Designing an antibody Fv against a bacterial ABM domain-containing protein

The target, whose residues carry no prefix: MEWIEIIRLRTQPDVEPLVVKWLKDLVHNIGGTPGLNEARIYTHSAVPGDVSLHILWNTVQDIHAESEIGLMAAETLKKYGILDHTVWLRKGNNGNDPRGQVTR

The starting Fv, with heavy (H:) and light (L:) chains each numbered sequentially: VH: EVQLVESGGGLVQPGGSLRLSCAASGFSVSDDAVHWVRQAPGQGLEWVAYIVTLLDETSYADSVKGRFTISADTSKNTAYLQMNSLRAEDTAVYYCAREDLDVDSEIDPGVLDYWGQGTLVTVSS VL: DIQMTQSPSSLSASVGDRVTITCRASQSIYNNLAWYQQKPGKAPKLLIYSASTLQSGVPSRFSGSRSGTDFTLTISSLQPEDFATYYCQQNLFFGSPITFGQGTKVEIK

The two are predicted to dock like this:
Amino acid sequence: MEWIEIIRLRTQPDVEPLVVKWLKDLVHNIGGTPGLNEARIYTHSAVPGDVSLHILWNTVQDIHAESEIGLMAAETLKKYGILDHTVWLRKGNNGNDPRGQVTR
Amino acid sequence: EVQLVESGGGLVQPGGSLRLSCAASGFSVSDDAVHWVRQAPGQGLEWVAYIVTLLDETSYADSVKGRFTISADTSKNTAYLQMNSLRAEDTAVYYCAREDLDVDSEIDPGVLDYWGQGTLVTVSS
Amino acid sequence: DIQMTQSPSSLSASVGDRVTITCRASQSIYNNLAWYQQKPGKAPKLLIYSASTLQSGVPSRFSGSRSGTDFTLTISSLQPEDFATYYCQQNLFFGSPITFGQGTKVEIK
């Protein structure tokens, strides 16, 4: 089952490079985690200090809450600004349409 | 060219105070983190404290909380460890070490890539 | 707190031997582990970070690996200059204090 975990932080612009460094090293060091397809870091195109981490998961379970990785990252980052932590389930052709099914 | 030089160690009686200095060159203490790590004679490494001046953030090991204070003077590019209410178990070589926080560095946060040579603190009656 | 348990506490080996040192974390730290070398009377020196990445200038005979919470430092062919004490250190990025293992003393026969 494919799902995405998104952690967004609004921090001060001069703190943003430090947050990005921590997230880059987190992404590097969680490599090989079961079910982890990819993790990517984004900065907002217009708002300095807005950073997001997108974790794409593919796991055998059908329903998911925040991952252990996501909860740890969110707990650490929330002291540096306003944090939003959400989980999104993939919808569309995977279960009911032969054109786009991801089987697992 | 990164260097850290500790100073201020010496002999002190229990209950006394010392202030250690960590003079940095080749990086700015305002851009990175500085840690203190100690090593009692014949023993392993024990993390003591860190400061990240950008975040106004300090942290201490439980063994030293309330007795030790880490600080930095960015105009002198120097970190300090104020040690109060010293005990015999505080006897150790005290190292300062750098954590590289540059977003473009390959070295992880929380890794200590440069160390000073250490300064000896002896707490004895 | 995350505890790091090193083994063995000491070992003796001959030049050319393969040496293996193990460090176990009390919880998952992913690849957030560093290895340090300390020679007598000197400050520690960073060898490995991210479990397996060699620091610049470190000889290729050093390597690191991970299996779950077990981490291994390997010296493929021990040299006389490798007489030292080795420490692992967890650096879980976001909120655990850093902690060191107790150390492993490597003695050259």

All structures and binding effects here come from computation rather than measurement.

Step 1 puts tyrosine in place of L:Phe93, a CDR-L3 residue that only grazes Leu26. With this mutation, the binder ends up binding worse in the prediction, so the starting design remains the template for further mutations. The tyrosine rests against Met72, and L:Asn31 loses a hydrogen bond to the Gly31 backbone. These small shifts do not clearly explain the result.

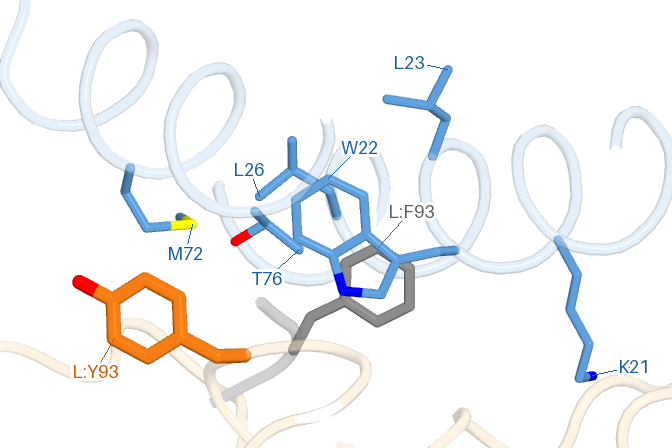
Tyrosine in place of L:Phe93 near Leu26 and Met72, with the old side chain gray, the new one orange and target residues blue. In every panel, a dashed line is a polar contact in that particular model; the text counts only contacts that most of the models share.

Step 2 combines aspartate in place of H:Ser105, tyrosine in place of L:Asn31, methionine in place of L:Phe93 and histidine in place of L:Phe94. The serine makes a backbone hydrogen bond with Lys21, the asparagine bonds to the Asn29 and Gly31 backbones, L:Phe93 brushes Leu26, and L:Phe94 lies against Trp22, Leu26, Ala73 and Thr76. Predicted binding after these mutations is greatly reduced, and the template stays. The variant cannot be placed reliably on the target. Polar histidine may suit the greasy patch at Trp22 poorly, but no single mutation can be blamed.

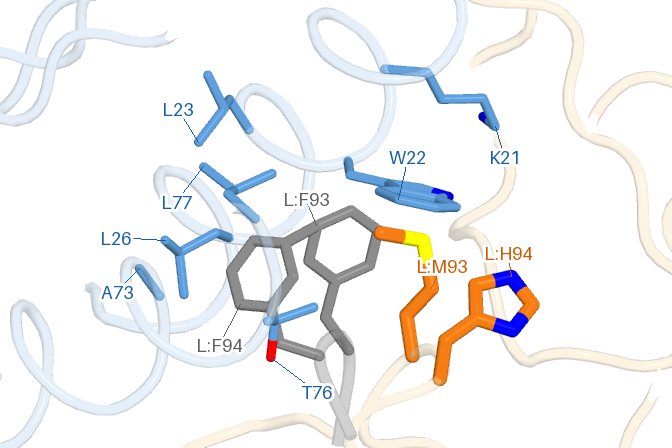
Histidine in place of L:Phe94 and methionine in place of L:Phe93, laid onto the earlier design's pose near Trp22, Leu26 and Thr76.

Step 3 puts leucine in place of H:Pro109, which sits in CDR-H3 against Lys21, Trp22 and Asp25. This variant is a stronger predicted binder than the template and replaces it. Leucine keeps Lys21 and Trp22, reaches Leu18 and makes a backbone hydrogen bond with Asp25. L:Phe94 trades Leu26 for Leu18 and Tyr80, and L:Gly95 gains a backbone bond with Lys79, while the H:Asp102 bond to Lys21 and the L:Asn31 bond to Gly31 disappear. The gain plausibly comes from leucine's longer hydrophobic reach and its backbone NH, which proline lacks.

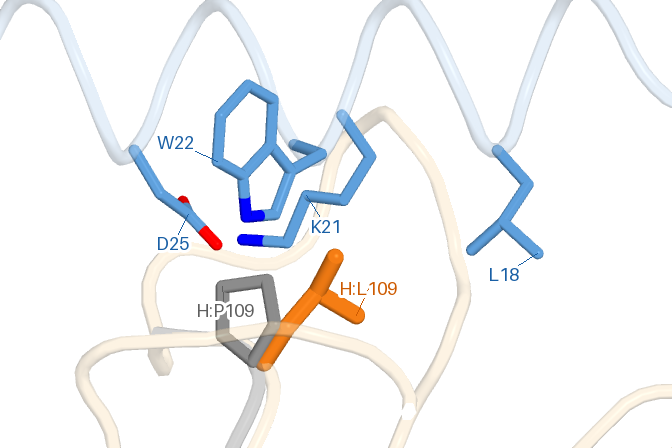
Leucine in place of H:Pro109, with Leu18, Lys21, Trp22 and Asp25.

Step 4 puts leucine in place of L:Phe94, now nestled against Leu18, Trp22 and Tyr80. The change seems to do nothing to modelled binding and is not kept. Leucine covers the same residues, suggesting that this patch does not require an aromatic ring. New backbone bonds with Lys79 and Trp22 and an H:Asp104 salt bridge to Lys24 may offset what CDR-H2 loses at Leu18, Lys79 and Tyr80.

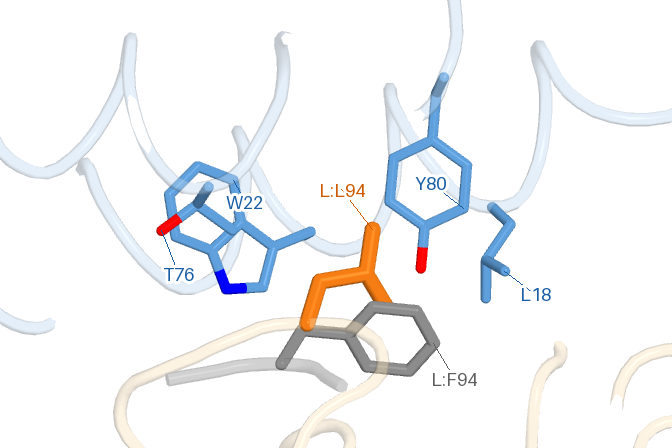
Leucine in place of L:Phe94, with Leu18, Trp22, Thr76 and Tyr80.

Step 5 brings threonine in place of H:Asp102, isoleucine in place of L:Tyr30, threonine in place of L:Ser50 and tryptophan in place of L:Phe93. The aspartate skims Lys21, the tyrosine covers Ile30, Ile69 and Met72, the serine hydrogen-bonds to Asn29, and the phenylalanine touches Met72. In their presence, computed binding appears sharply diminished, and the template stands. H:Thr102 stays peripheral and L:Trp93 adds Trp22 and Leu26, but L:Ile30 retains only Ile30 and L:Thr50 shifts to His28. Hydrogen bonds to Asn29 vanish from L:50, L:Asn31 and H:Asp108. These losses probably contribute, although their causes cannot be separated.

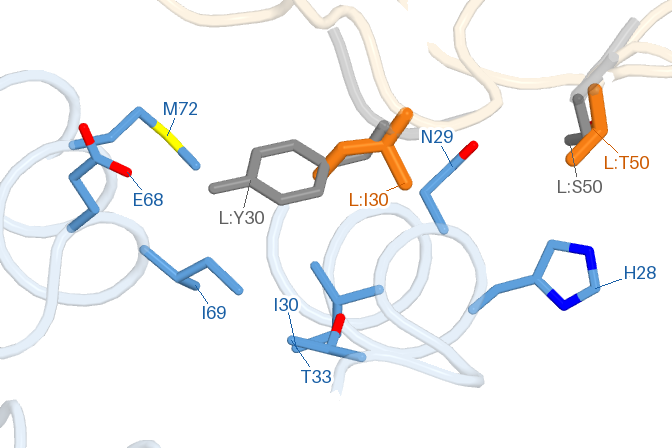
Isoleucine in place of L:Tyr30 and threonine in place of L:Ser50, near His28, Asn29, Ile30, Ile69 and Met72.

Step 6 puts glutamate in place of H:Asp104, a CDR-H3 residue in faint contact with Lys24. The binder ends up with about the same predicted binding, so aspartate stays. Glutamate is just as marginal, and the L:Gly95 bond with Lys79 drops out. Lengthening this acid apparently offers nothing.

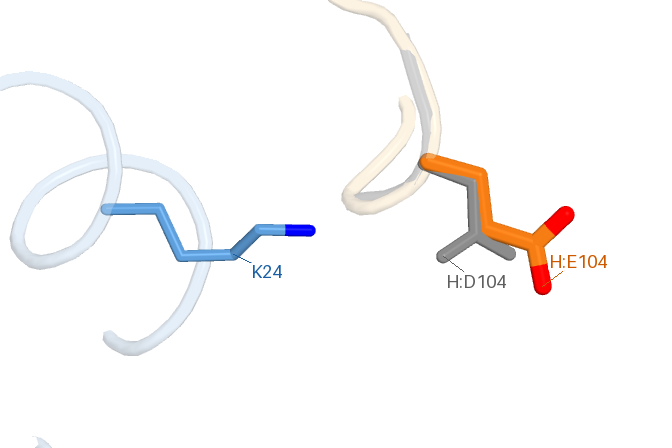
Glutamate in place of H:Asp104, beside Lys24.

Step 7 puts arginine in place of H:Asp108, which hydrogen-bonds to Asn29 while lying against the like-charged Asp25. Predicted binding after this mutation is reduced, and the template is retained. Arginine forms a salt bridge with Asp25 and touches His28, and H:Asp102 regains its bond with Lys21, but the link to Asn29 is gone. That link, or aspartate's compact shape, may be worth more than charge pairing, since exposed salt bridges compete with water.

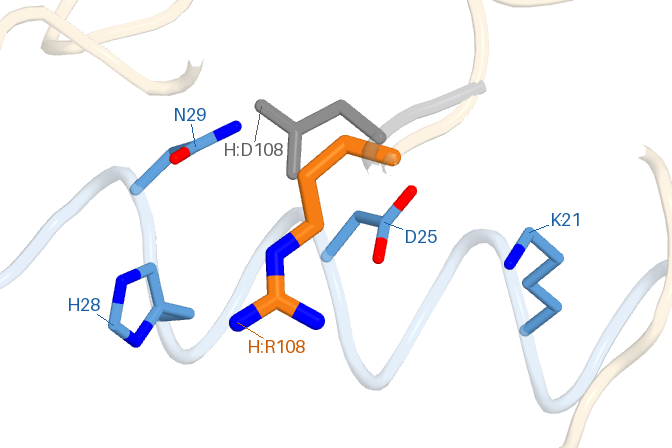
Arginine in place of H:Asp108, with Lys21, Asp25, His28 and Asn29.

Step 8 combines histidine in place of H:Leu55, phenylalanine in place of H:Asp102, alanine in place of H:Ser105 and phenylalanine in place of H:Leu109. H:Leu55 in CDR-H2 touches Val15, Leu18 and Tyr80, the aspartate skims Lys21, the serine bonds with Lys21, and H:Leu109 meets Leu18, Lys21, Trp22 and Asp25. This variant is a weaker predicted binder than the template and is dropped. H:Phe109 preserves leucine's contacts and H:Phe102 adds none, while H:His55 loses Leu18 and H:Ala105 loses the Lys21 bond. H:Leu101 leaves Leu18, and H:Val103 moves there from Val20 and Lys24. The mutations together may unseat CDR-H3.

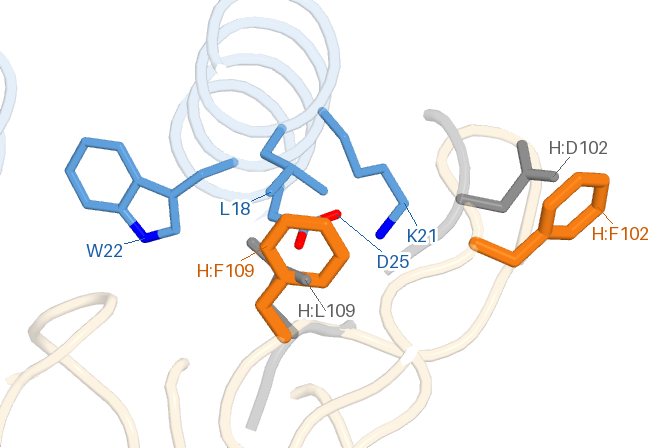
Phenylalanine in place of both H:Leu109 and H:Asp102, near Leu18, Lys21, Trp22 and Asp25.

Step 9 puts histidine in place of L:Ser50, the CDR-L2 residue bonded to Asn29. The change seems to hurt modelled binding, so serine stays. Histidine bonds to both Asn29 and His28, yet H:Asp108 loses Asp25, L:Tyr30 loses Met72 and L:Gly95 loses Lys79. The bulky ring may nudge the binder out of its best fit.

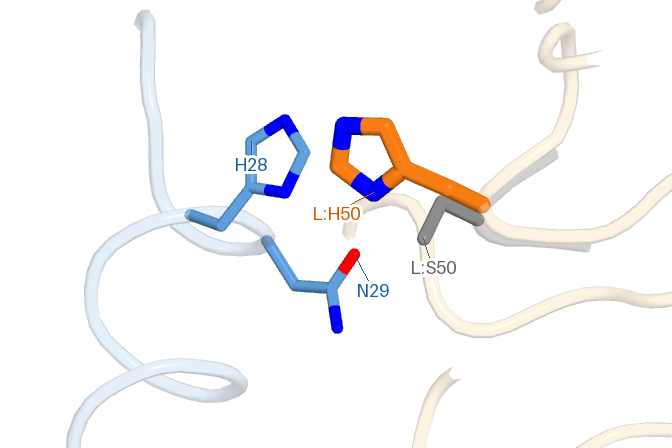
Histidine in place of L:Ser50, with His28 and Asn29.

Step 10 brings valine in place of H:Leu54, serine in place of L:Asn31, arginine in place of L:Phe93 and leucine in place of L:Phe94. The old residues touch, respectively, Asp14, Asn29, Met72 and the patch of Leu18, Trp22 and Tyr80. With these mutations, predicted binding appears enhanced, and the variant becomes the template. H:Val54 makes only glancing contact, L:Ser31 keeps the backbone-to-backbone bond with Asn29, and L:Arg93 and L:Leu94 keep their predecessors' partners. L:Leu92 gains a backbone bond with Trp22. That bond also arose with L:Leu94 alone, without benefit, so the other mutations or their combination probably matter.

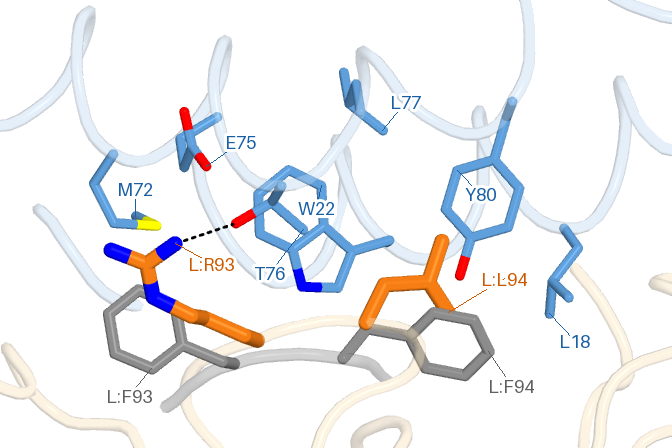
Leucine in place of L:Phe94 and arginine in place of L:Phe93, near Leu18, Trp22, Met72, Thr76 and Tyr80.

Step 11 puts aspartate in place of H:Glu106, a CDR-H3 residue that scarcely reaches Lys21. The binder ends up binding about as well as before in the model, and glutamate stays. Aspartate is equally remote, so this side chain probably contributes little.

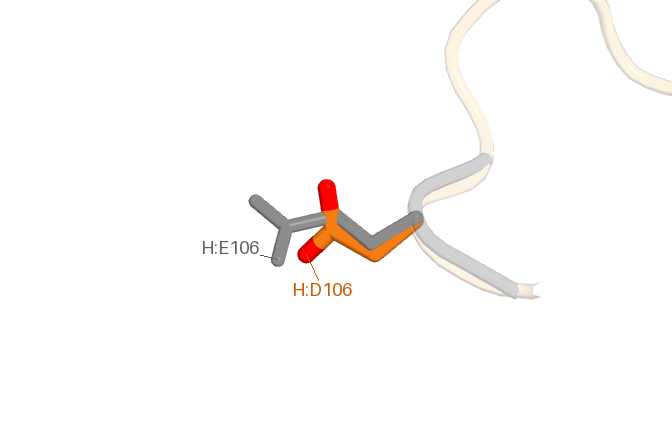
Aspartate in place of H:Glu106, with no target residue near enough to draw.

Step 12 puts isoleucine in place of H:Leu55, which contacts Val15, Leu18 and Tyr80. Predicted binding afterward is essentially unchanged, and the template holds. Isoleucine keeps only Val15, and H:Glu57 loses its Lys79 salt bridge. New contacts from H:Glu57 to Tyr80 and from L:Leu94 to Val19 may compensate.

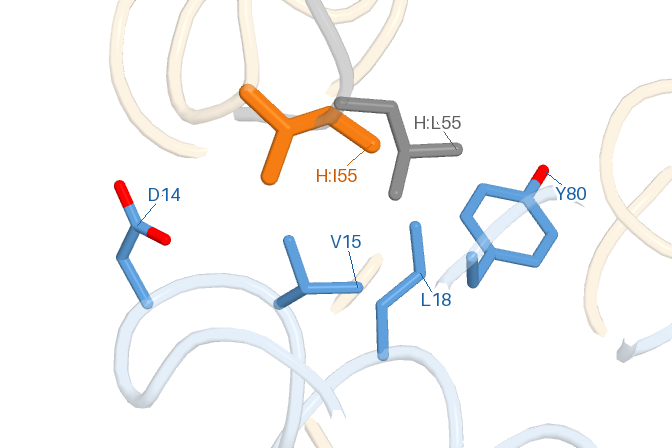
Isoleucine in place of H:Leu55, with Asp14, Val15, Leu18 and Tyr80.

Step 13 puts asparagine in place of H:Glu57, which forms a salt bridge with Lys79 and a hydrogen bond with Tyr80. This variant is about level with the template in computed binding and is not adopted. Asparagine loses both interactions and merely brushes Tyr80, while L:Leu94 picks up Val19. These polar bonds seem to add little net strength.

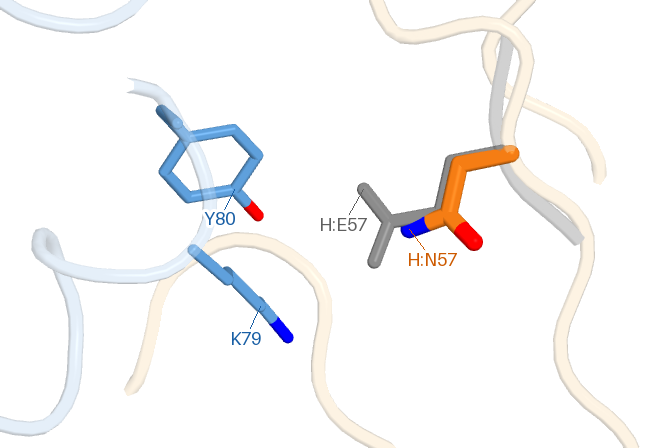
Asparagine in place of H:Glu57, with Lys79 and Tyr80.

Step 14 puts phenylalanine in place of L:Asn32, a CDR-L1 residue that leans on Asn29 and hydrogen-bonds to it. The change seems to help predicted binding and enters the template. The hydrogen bond is gone, but the ring spreads across Asp25, Leu26 and Asn29. Burying more of this helix face, especially nonpolar Leu26, likely outweighs the loss.

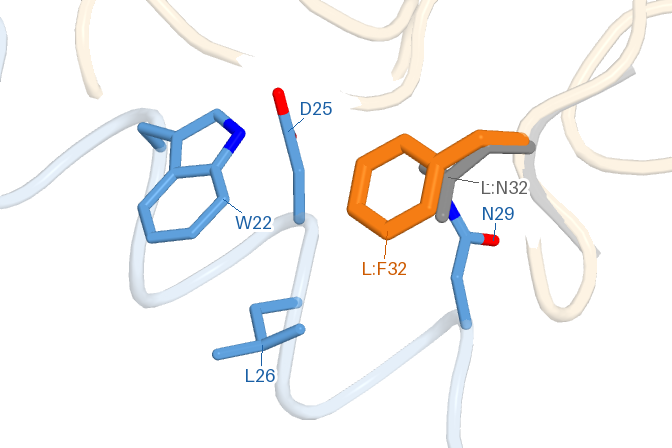
Phenylalanine in place of L:Asn32, with Trp22, Asp25, Leu26 and Asn29.

Step 15 puts arginine in place of H:Val54, which lies just within reach of Asp14. In its presence, modelled binding appears unaffected, so valine stays. Arginine hydrogen-bonds to the Asp14 backbone without forming a salt bridge, and such a bond at the rim is probably worth little.

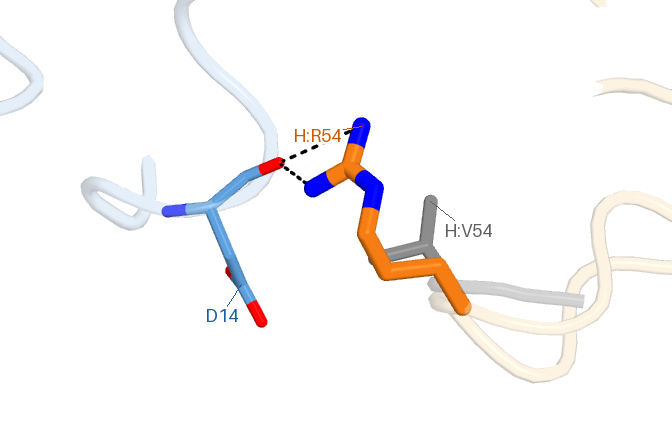
Arginine in place of H:Val54, beside Asp14.

Step 16 puts threonine in place of L:Ser50, still bonded to Asn29. The binder ends up with much the same expected binding, and serine is kept. Threonine only grazes His28 and Asn29, and L:Tyr30 loses Met72. Given the histidine result, small size may matter more here than the hydrogen bond. Threonine alone is also unlikely to explain the drop in step 5.

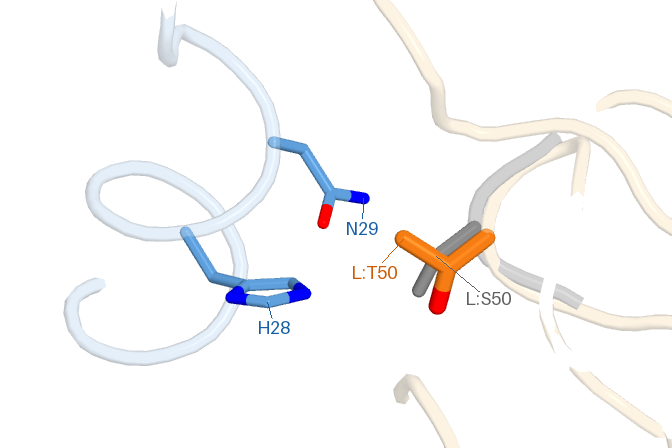
Threonine in place of L:Ser50, with His28 and Asn29.

The best design is the template from step 14, carrying H:Val54, H:Leu109, L:Ser31, L:Phe32, L:Arg93 and L:Leu94. It is predicted to bind far better than the starting Fv, with a confidently modelled interface.

Its sequence: VH: EVQLVESGGGLVQPGGSLRLSCAASGFSVSDDAVHWVRQAPGQGLEWVAYIVTVLDETSYADSVKGRFTISADTSKNTAYLQMNSLRAEDTAVYYCAREDLDVDSEIDLGVLDYWGQGTLVTVSS VL: DIQMTQSPSSLSASVGDRVTITCRASQSIYSFLAWYQQKPGKAPKLLIYSASTLQSGVPSRFSGSRSGTDFTLTISSLQPEDFATYYCQQNLRLGSPITFGQGTKVEIK

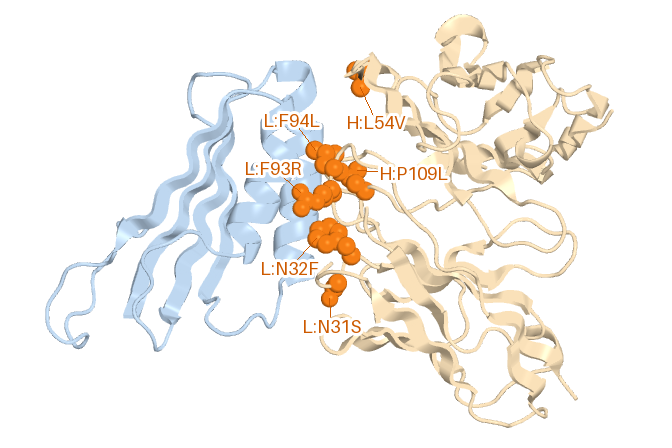
The final complex, with the target pale blue, the binder pale orange and side chains that differ from the start as orange spheres.

The predictions favor hydrophobic coverage of the target's helical face from Leu18 to Asn29. The clearest gains are leucine at H:109, against Leu18, Lys21 and Trp22, and phenylalanine at L:32, across Asp25, Leu26 and Asn29. At L:94, either leucine or phenylalanine suits the patch at Trp22 and Tyr80. The best design also keeps L:Tyr30 over Ile30, Ile69 and Met72, and sets L:Arg93 against Met72 with a hydrogen bond to Thr76, though neither is tested alone.

Around this core, the favored design holds Lys21 and Lys24 through CDR-H3 backbone bonds and Asn29 through H:Asp108 and the L:31 backbone, with a small side chain at L:50. The substitutions tried alone at H:54, H:55, H:57, H:104 and H:106 make little predicted difference. The predictions argue against tyrosine at L:93, histidine at L:50 and arginine at H:108, and against assuming that an extra hydrogen bond or salt bridge must help.